# Side-chain changes in a minibinder against lumazine synthase

The starting design was a 64-residue minibinder aimed at 6,7-dimethyl-8-ribityllumazine synthase, an enzyme of riboflavin biosynthesis, from an Actinomycetota bacterium.

Target sequence: MHGPNDGLSNVKVDGSGMRFGILCATFNFDIVDALRIGAVQGFTNHGVAAKDIHTIWVPGAFELPVAALALAKSGKVDAVVALGAVIRGDTPHFEYVSGEAASGLQQAALQSGIHVAFGVLTVNTLQQALDRCGTEGNKGEEAAIGAIMTVQALKEIAAL

Starting binder: MSLKDLSPEELEEKRKEMQEKRSRAFEYLRENAEKLSDEEIREKMRKANREYRKWYREYRGVDF

Backbone model:
Amino acid sequence: MHGPNDGLSNVKVDGSGMRFGILCATFNFDIVDALRIGAVQGFTNHGVAAKDIHTIWVPGAFELPVAALALAKSGKVDAVVALGAVIRGDTPHFEYVSGEAASGLQQAALQSGIHVAFGVLTVNTLQQALDRCGTEGNKGEEAAIGAIMTVQALKEIAAL
Amino acid sequence: MSLKDLSPEELEEKRKEMQEKRSRAFEYLRENAEKLSDEEIREKMRKANREYRKWYREYRGVDF
Repeated sequence: MHGPNDGLSNVKVDGSGMRFGILCATFNFDIVDALRIGAVQGFTNHGVAAKDIHTIWVPGAFELPVAALALAKSGKVDAVVALGAVIRGDTPHFEYVSGEAASGLQQAALQSGIHVAFGVLTVNTLQQALDRCGTEGNKGEEAAIGAIMTVQALKEIAAL
Repeated sequence: MSLKDLSPEELEEKRKEMQEKRSRAFEYLRENAEKLSDEEIREKMRKANREYRKWYREYRGVDF
């Protein structure tokens, strides 16, 4: 995870000088807090200063898109990481919550031109959430690293 | 004694220790999930996360 790039190139994940927002849905707090820890580790292990990471909490996954768009349009971040956890069987609206969050976050990115990394777990069981929010395979960490890489790619595009 | 009094090498050792402690807690949960109630799992997750954040705040001087 923190080693050199594995098989694609010598491209270095380097977040120095970049600014990020982490948006956290409070529903399933224990899981989302674990994802947030992973995201912060992903950022700080790749050169992002702790002062340049801004964490905002919203009630649930439905609120992530509007918050992501606002933060993306604020001029204060280079990308946003949206974190949440939706577990089938907790509510009868699982498909609506997961689908609307994913669609809304994509729209926030397209409307703002600012990357919104998707770190919302959509799983069938608490065990599946556990598998994705610990120290290995943490989806928050993966979203943060992906956000750095995407900002780098967008800068390369702008420089063409 | 504050983490800020440690050498860079000592700080890195402490960082690895805290990451390993959290990792062991989550591994225990994954291995024992069938024997634990959902509330027990969530409480242990809260505890592990709180302990890591407490260390991080002391080290970085910043809540998250």

The binder met the target with two helices and its tail. The first helix lay mainly against target residues Leu130 to Thr135. The second ran from the target's Leu126 along the helix carrying Asp30, Ile37 and Val40, where the tail also rested. All structures and binding changes described here were predicted by computation, not measured.

## 1. Tyr52Leu

Tyr52Leu greatly reduced predicted binding. In the binder's second helix, tyrosine had rested against the target's Ile37 and Gln41 and hydrogen-bonded to the latter. Leucine, shorter and without a hydroxyl, only grazed them, so reach, polarity or both probably mattered.

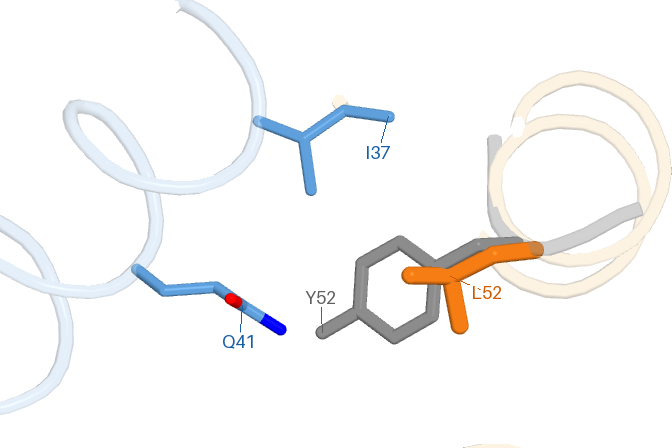
Tyr52Leu beside target Ile37 and Gln41, with the old side chain gray, the new one orange and target residues blue. Each close-up shows one of several predicted models, with close polar atoms joined by dashes; the text goes by what most predictions agree on, which may be fewer bonds.

## 2. Tyr56Met

Tyr56Met gave a poorer predicted binder. One turn further along the helix, tyrosine had covered the target's Val40, whereas methionine made no lasting contact. A flexible chain seemed a poor substitute for a flat ring.

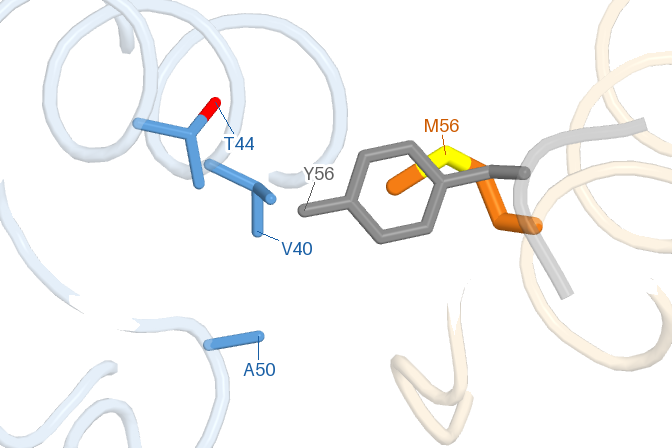
Tyr56Met with target Val40, Thr44 and Ala50.

## 3. Phe26Ala

Phe26Ala left predicted binding about unchanged. This first-helix ring had touched the target's Ala34, Leu130, Cys133 and Gly134, while alanine merely brushed Gly134 and Thr135. Despite its broad footprint, the ring apparently brought little net benefit.

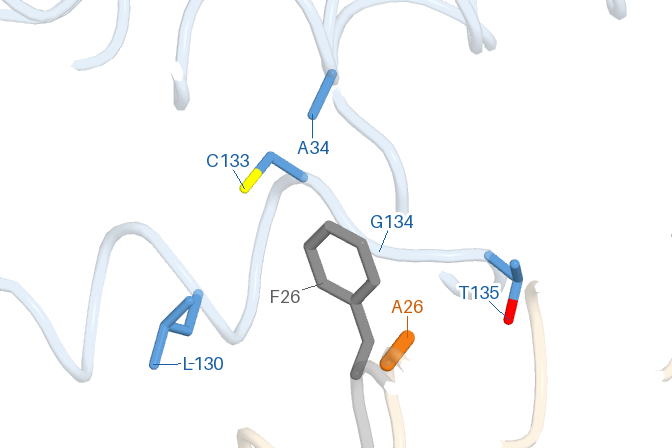
Phe26Ala with target Ala34, Leu130 and Cys133 to Thr135.

## 4. Arg22Leu

With Arg22Leu, the design was predicted to bind far worse. From the first helix, arginine had lain against the target's Ile37 and hydrogen-bonded to the backbone of Cys133. The variant could not be placed reliably on the target, perhaps because leucine was too short to span this site.

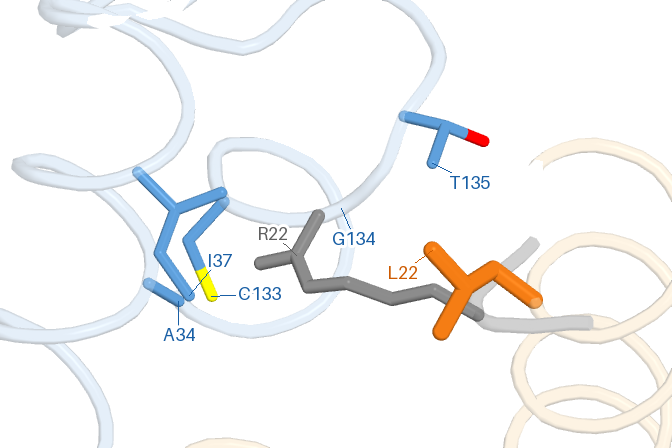
Arg22Leu laid onto the earlier design's pose, with target Ala34, Ile37 and Cys133 to Thr135.

## 5. Arg22Lys

Arg22Lys scored below the best design so far. Lysine kept the contact with the target's Ile37 but lost the bond to Cys133, and the binder's Ser23 lost its hydrogen bond to target Thr135. Positive charge alone evidently could not replace arginine's broad, flat tip.

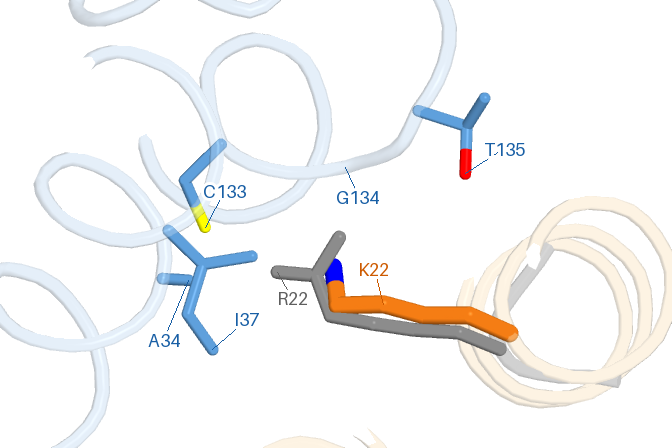
Arg22Lys with target Ala34, Ile37 and Cys133 to Thr135.

## 6. Arg30Lys

Arg30Lys made essentially no difference to predicted binding. At this first-helix position, lysine retained arginine's contact with the target's Leu130 but not with Asp131. A long, flexible, positive side chain seemed sufficient.

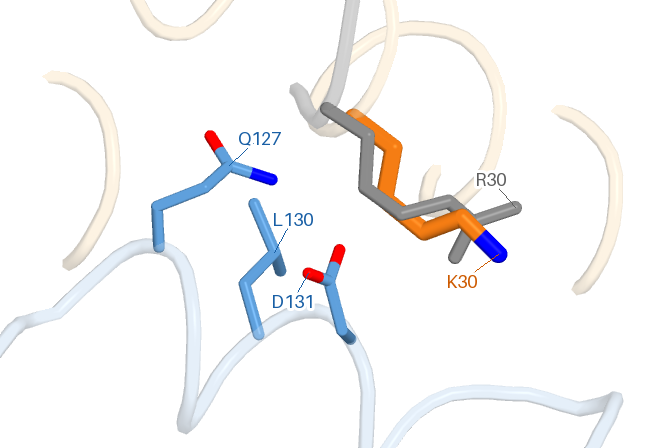
Arg30Lys with target Gln127, Leu130 and Asp131.

## 7. Phe26Met

Phe26Met improved predicted binding and was carried forward. Methionine kept the ring's contacts with the target's Cys133 and Gly134, giving up Ala34 and Leu130. Among other shifts, the binder's Met45, Asn49 and Arg60 gained contacts with target Cys133, Asp33 and Ala50, respectively. Methionine may have filled more space than alanine while letting the helices settle better than phenylalanine did.

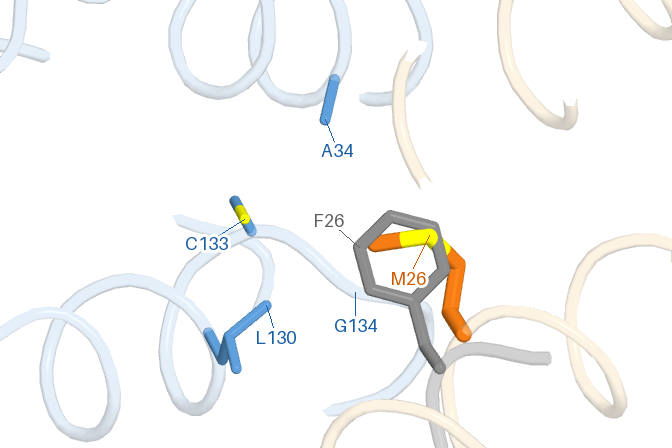
Phe26Met with target Ala34, Leu130, Cys133 and Gly134.

## 8. Arg42Asn

The Arg42Asn variant was expected to be a much weaker binder. In the second helix, arginine had formed a salt bridge with the target's Asp30 and a hydrogen bond with Asn28. Short, neutral asparagine probably could not replace these links, and no dependable binding arrangement emerged.

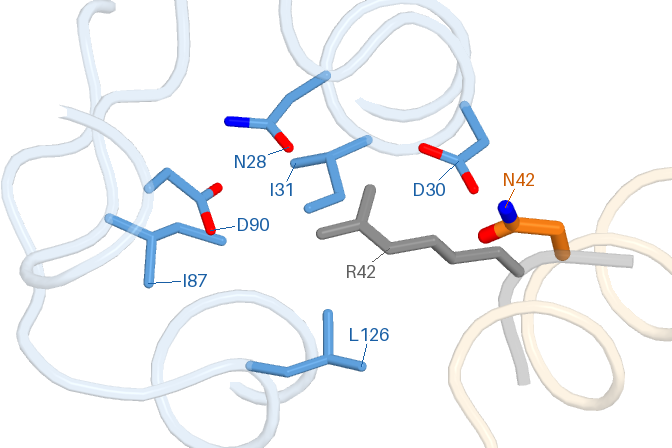
Arg42Asn laid onto the earlier design's pose, with target residues including Asn28, Asp30 and Leu126.

## 9. Asn49Gly

Predicted binding fell sharply with Asn49Gly. Midway along the second helix, asparagine had hydrogen-bonded to the backbone of the target's Asp30 and touched Asp33 and Ile37. The variant's position on the target was uncertain. Glycine removed the side chain and may also have loosened the helix.

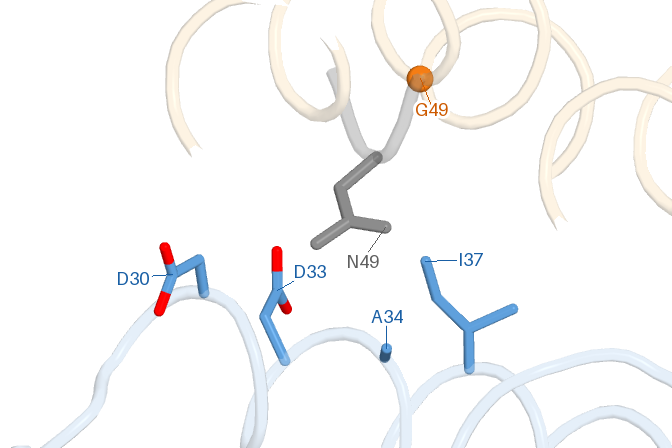
Asn49Gly laid onto the earlier design's pose, with target Asp30, Asp33, Ala34 and Ile37.

## 10. Ile41Arg

Ile41Arg scored far below the best design so far. Isoleucine, early in the second helix, had nestled against the target's Leu126 and Leu130. With arginine the complex could not be modelled convincingly, plausibly because a long, charged group suited this oily patch poorly.

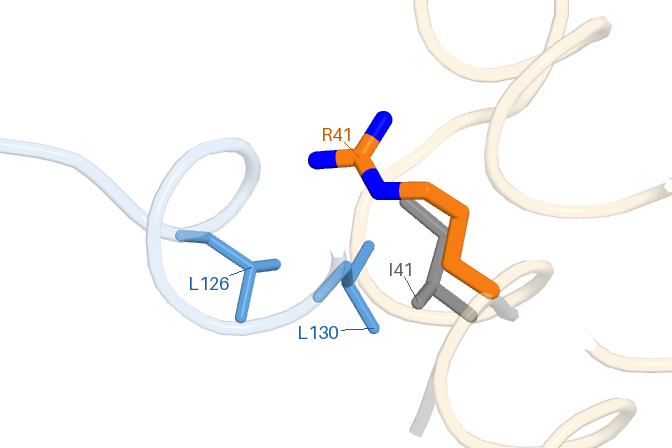
Ile41Arg with target Leu126 and Leu130.

## 11. Phe64Pro

Phe64Pro produced a much poorer predicted binder. The terminal phenylalanine had lain across the target's Arg36, Ile37 and Val40. Proline preserved only a backbone hydrogen bond to Arg36, suggesting that the ring's coverage had been valuable at this stage.

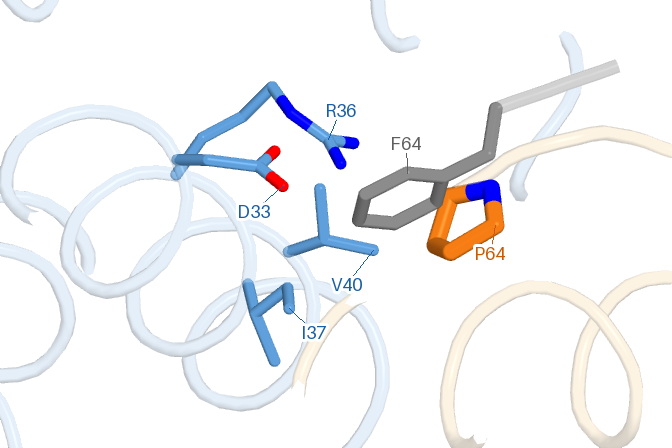
Phe64Pro with target Asp33, Arg36, Ile37 and Val40.

## 12. Ile41Tyr

Ile41Tyr strongly reduced predicted binding. Of isoleucine's two target partners, tyrosine kept Leu126 and lost Leu130, while the binder's neighbouring Arg42 lost its hydrogen bond to target Asn28. Together with the arginine result, this suggested a site suited to a compact hydrophobic residue.

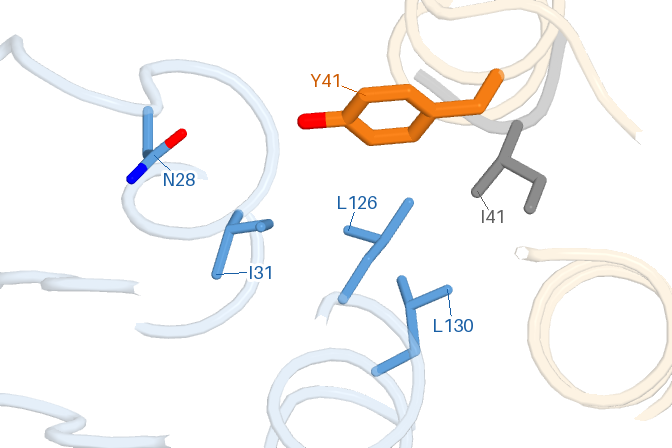
Ile41Tyr with target Asn28, Ile31, Leu126 and Leu130.

## 13. Tyr56Phe

The Tyr56Phe variant was predicted to bind better and, retaining Met26, became the best design so far. Tyrosine had contacted only the target's Val40, but phenylalanine also reached Thr44 and Ala50. Removing the hydroxyl probably let the ring sit closer to this largely nonpolar surface.

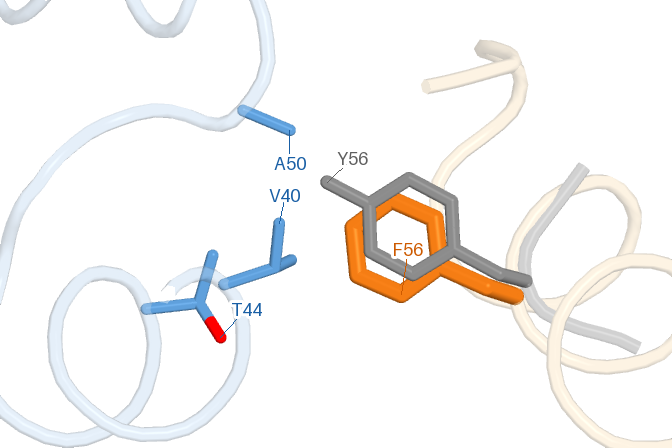
Tyr56Phe with target Val40, Thr44 and Ala50.

## 14. Ser7Thr

Predicted binding was effectively unchanged by Ser7Thr. Neither side chain made a steady target contact from this binder loop, so the extra methyl group presumably had little to influence.

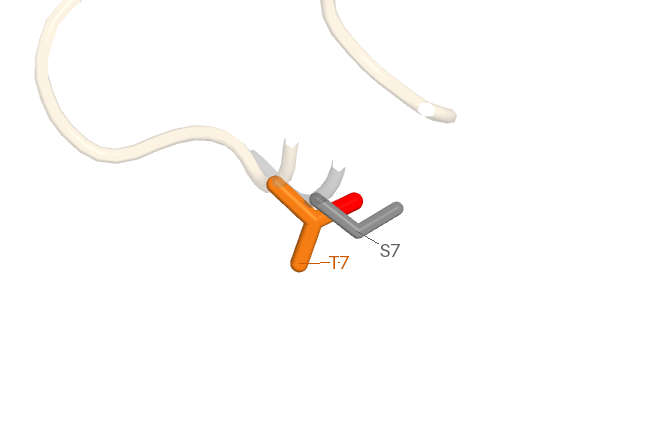
Ser7Thr, with no target residue close enough to be drawn.

## 15. Phe56Ile

Phe56Ile was predicted to bind far worse. Isoleucine maintained none of the ring's contacts with the target's Val40, Thr44 and Ala50. As with methionine, hydrophobicity was not enough, and an aromatic shape seemed necessary.

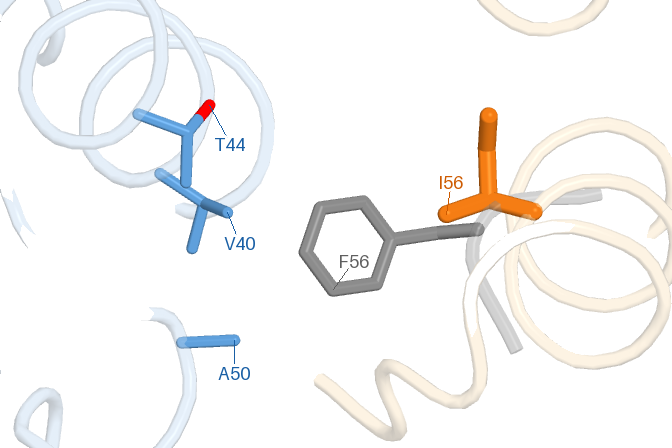
Phe56Ile with target Val40, Thr44 and Ala50.

## 16. Arg30His

Arg30His caused a large drop in predicted binding. In the best design so far, arginine touched the target's Leu130 and formed a salt bridge with Asp131. Histidine instead hydrogen-bonded to Gln127 and Asp131. Since lysine had been tolerated without contacting Asp131, the likelier loss was the Leu130 contact or the positive charge.

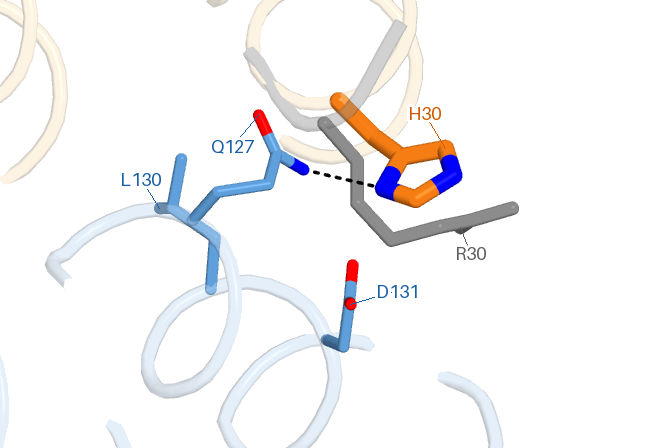
Arg30His with target Gln127, Leu130 and Asp131.

## 17. Arg22Trp

Arg22Trp scored above the best design so far and was kept alongside Met26 and Phe56. Arginine by then contacted only the target's Ile37, whereas tryptophan covered Ala34, Ile37 and Gly134. The binder's Arg60 also gained a hydrogen bond to target His54. Given the leucine and lysine results, this site appeared to reward a large, flat group more than charge.

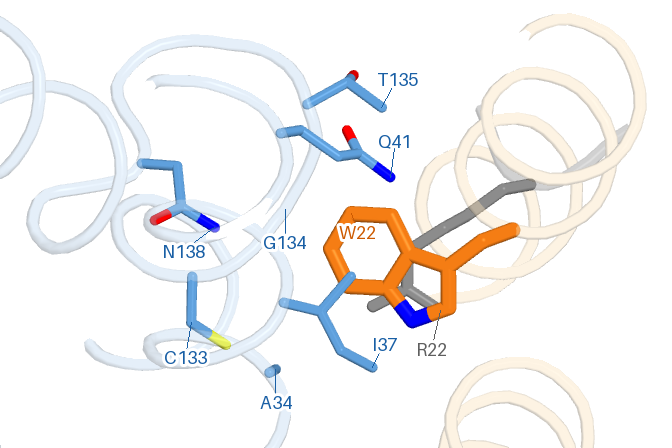
Arg22Trp with target residues including Ala34, Ile37 and Gly134.

## 18. Ser23Gly

Ser23Gly scored about level with the best design so far and was not kept. Serine, in the first helix, had touched the target's Thr135, which glycine only skimmed. That contact apparently contributed little.

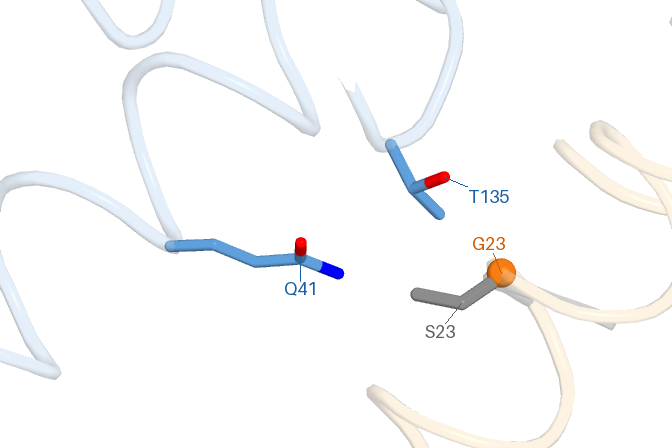
Ser23Gly with target Gln41 and Thr135.

## The final design and what the target favored

The best design overall combined Phe26Met, Tyr56Phe and Arg22Trp. It was predicted to bind far better than the start, with a confidently modelled interface.

Final binder: MSLKDLSPEELEEKRKEMQEKWSRAMEYLRENAEKLSDEEIREKMRKANREYRKWFREYRGVDF

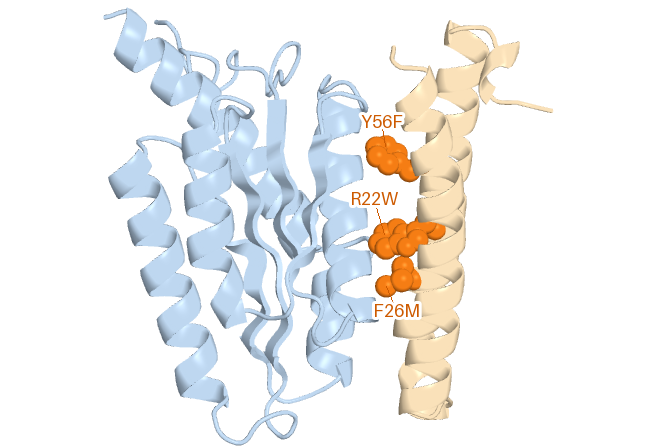
The whole final complex, with the target pale blue, the binder pale orange and side chains that differ from the start as orange spheres.

The predictions favored broad rings over the target's nonpolar surfaces: binder Trp22 over Ala34, Ile37 and Gly134, Tyr52 against Ile37 and Gln41, and Phe56 over Val40 and Ala50. They preferred flexible methionine at binder position 26, beside target Cys133 and Gly134, and compact isoleucine at 41, against target Leu126 and Leu130.

Around the target's Asp30, they favored binder Arg42 for its salt bridge and Asn49 for its hydrogen bond to the backbone. Binder position 30 accepted arginine or lysine, and 64 preferred phenylalanine to proline, although neither position appeared in the final interface. Binder positions 7 and 23 tolerated the small changes tried.

The predictions argued against aliphatic side chains at binder positions 22, 52 and 56, histidine at 30, bulk or charge at 41, and shortening the polar anchors at 42 and 49.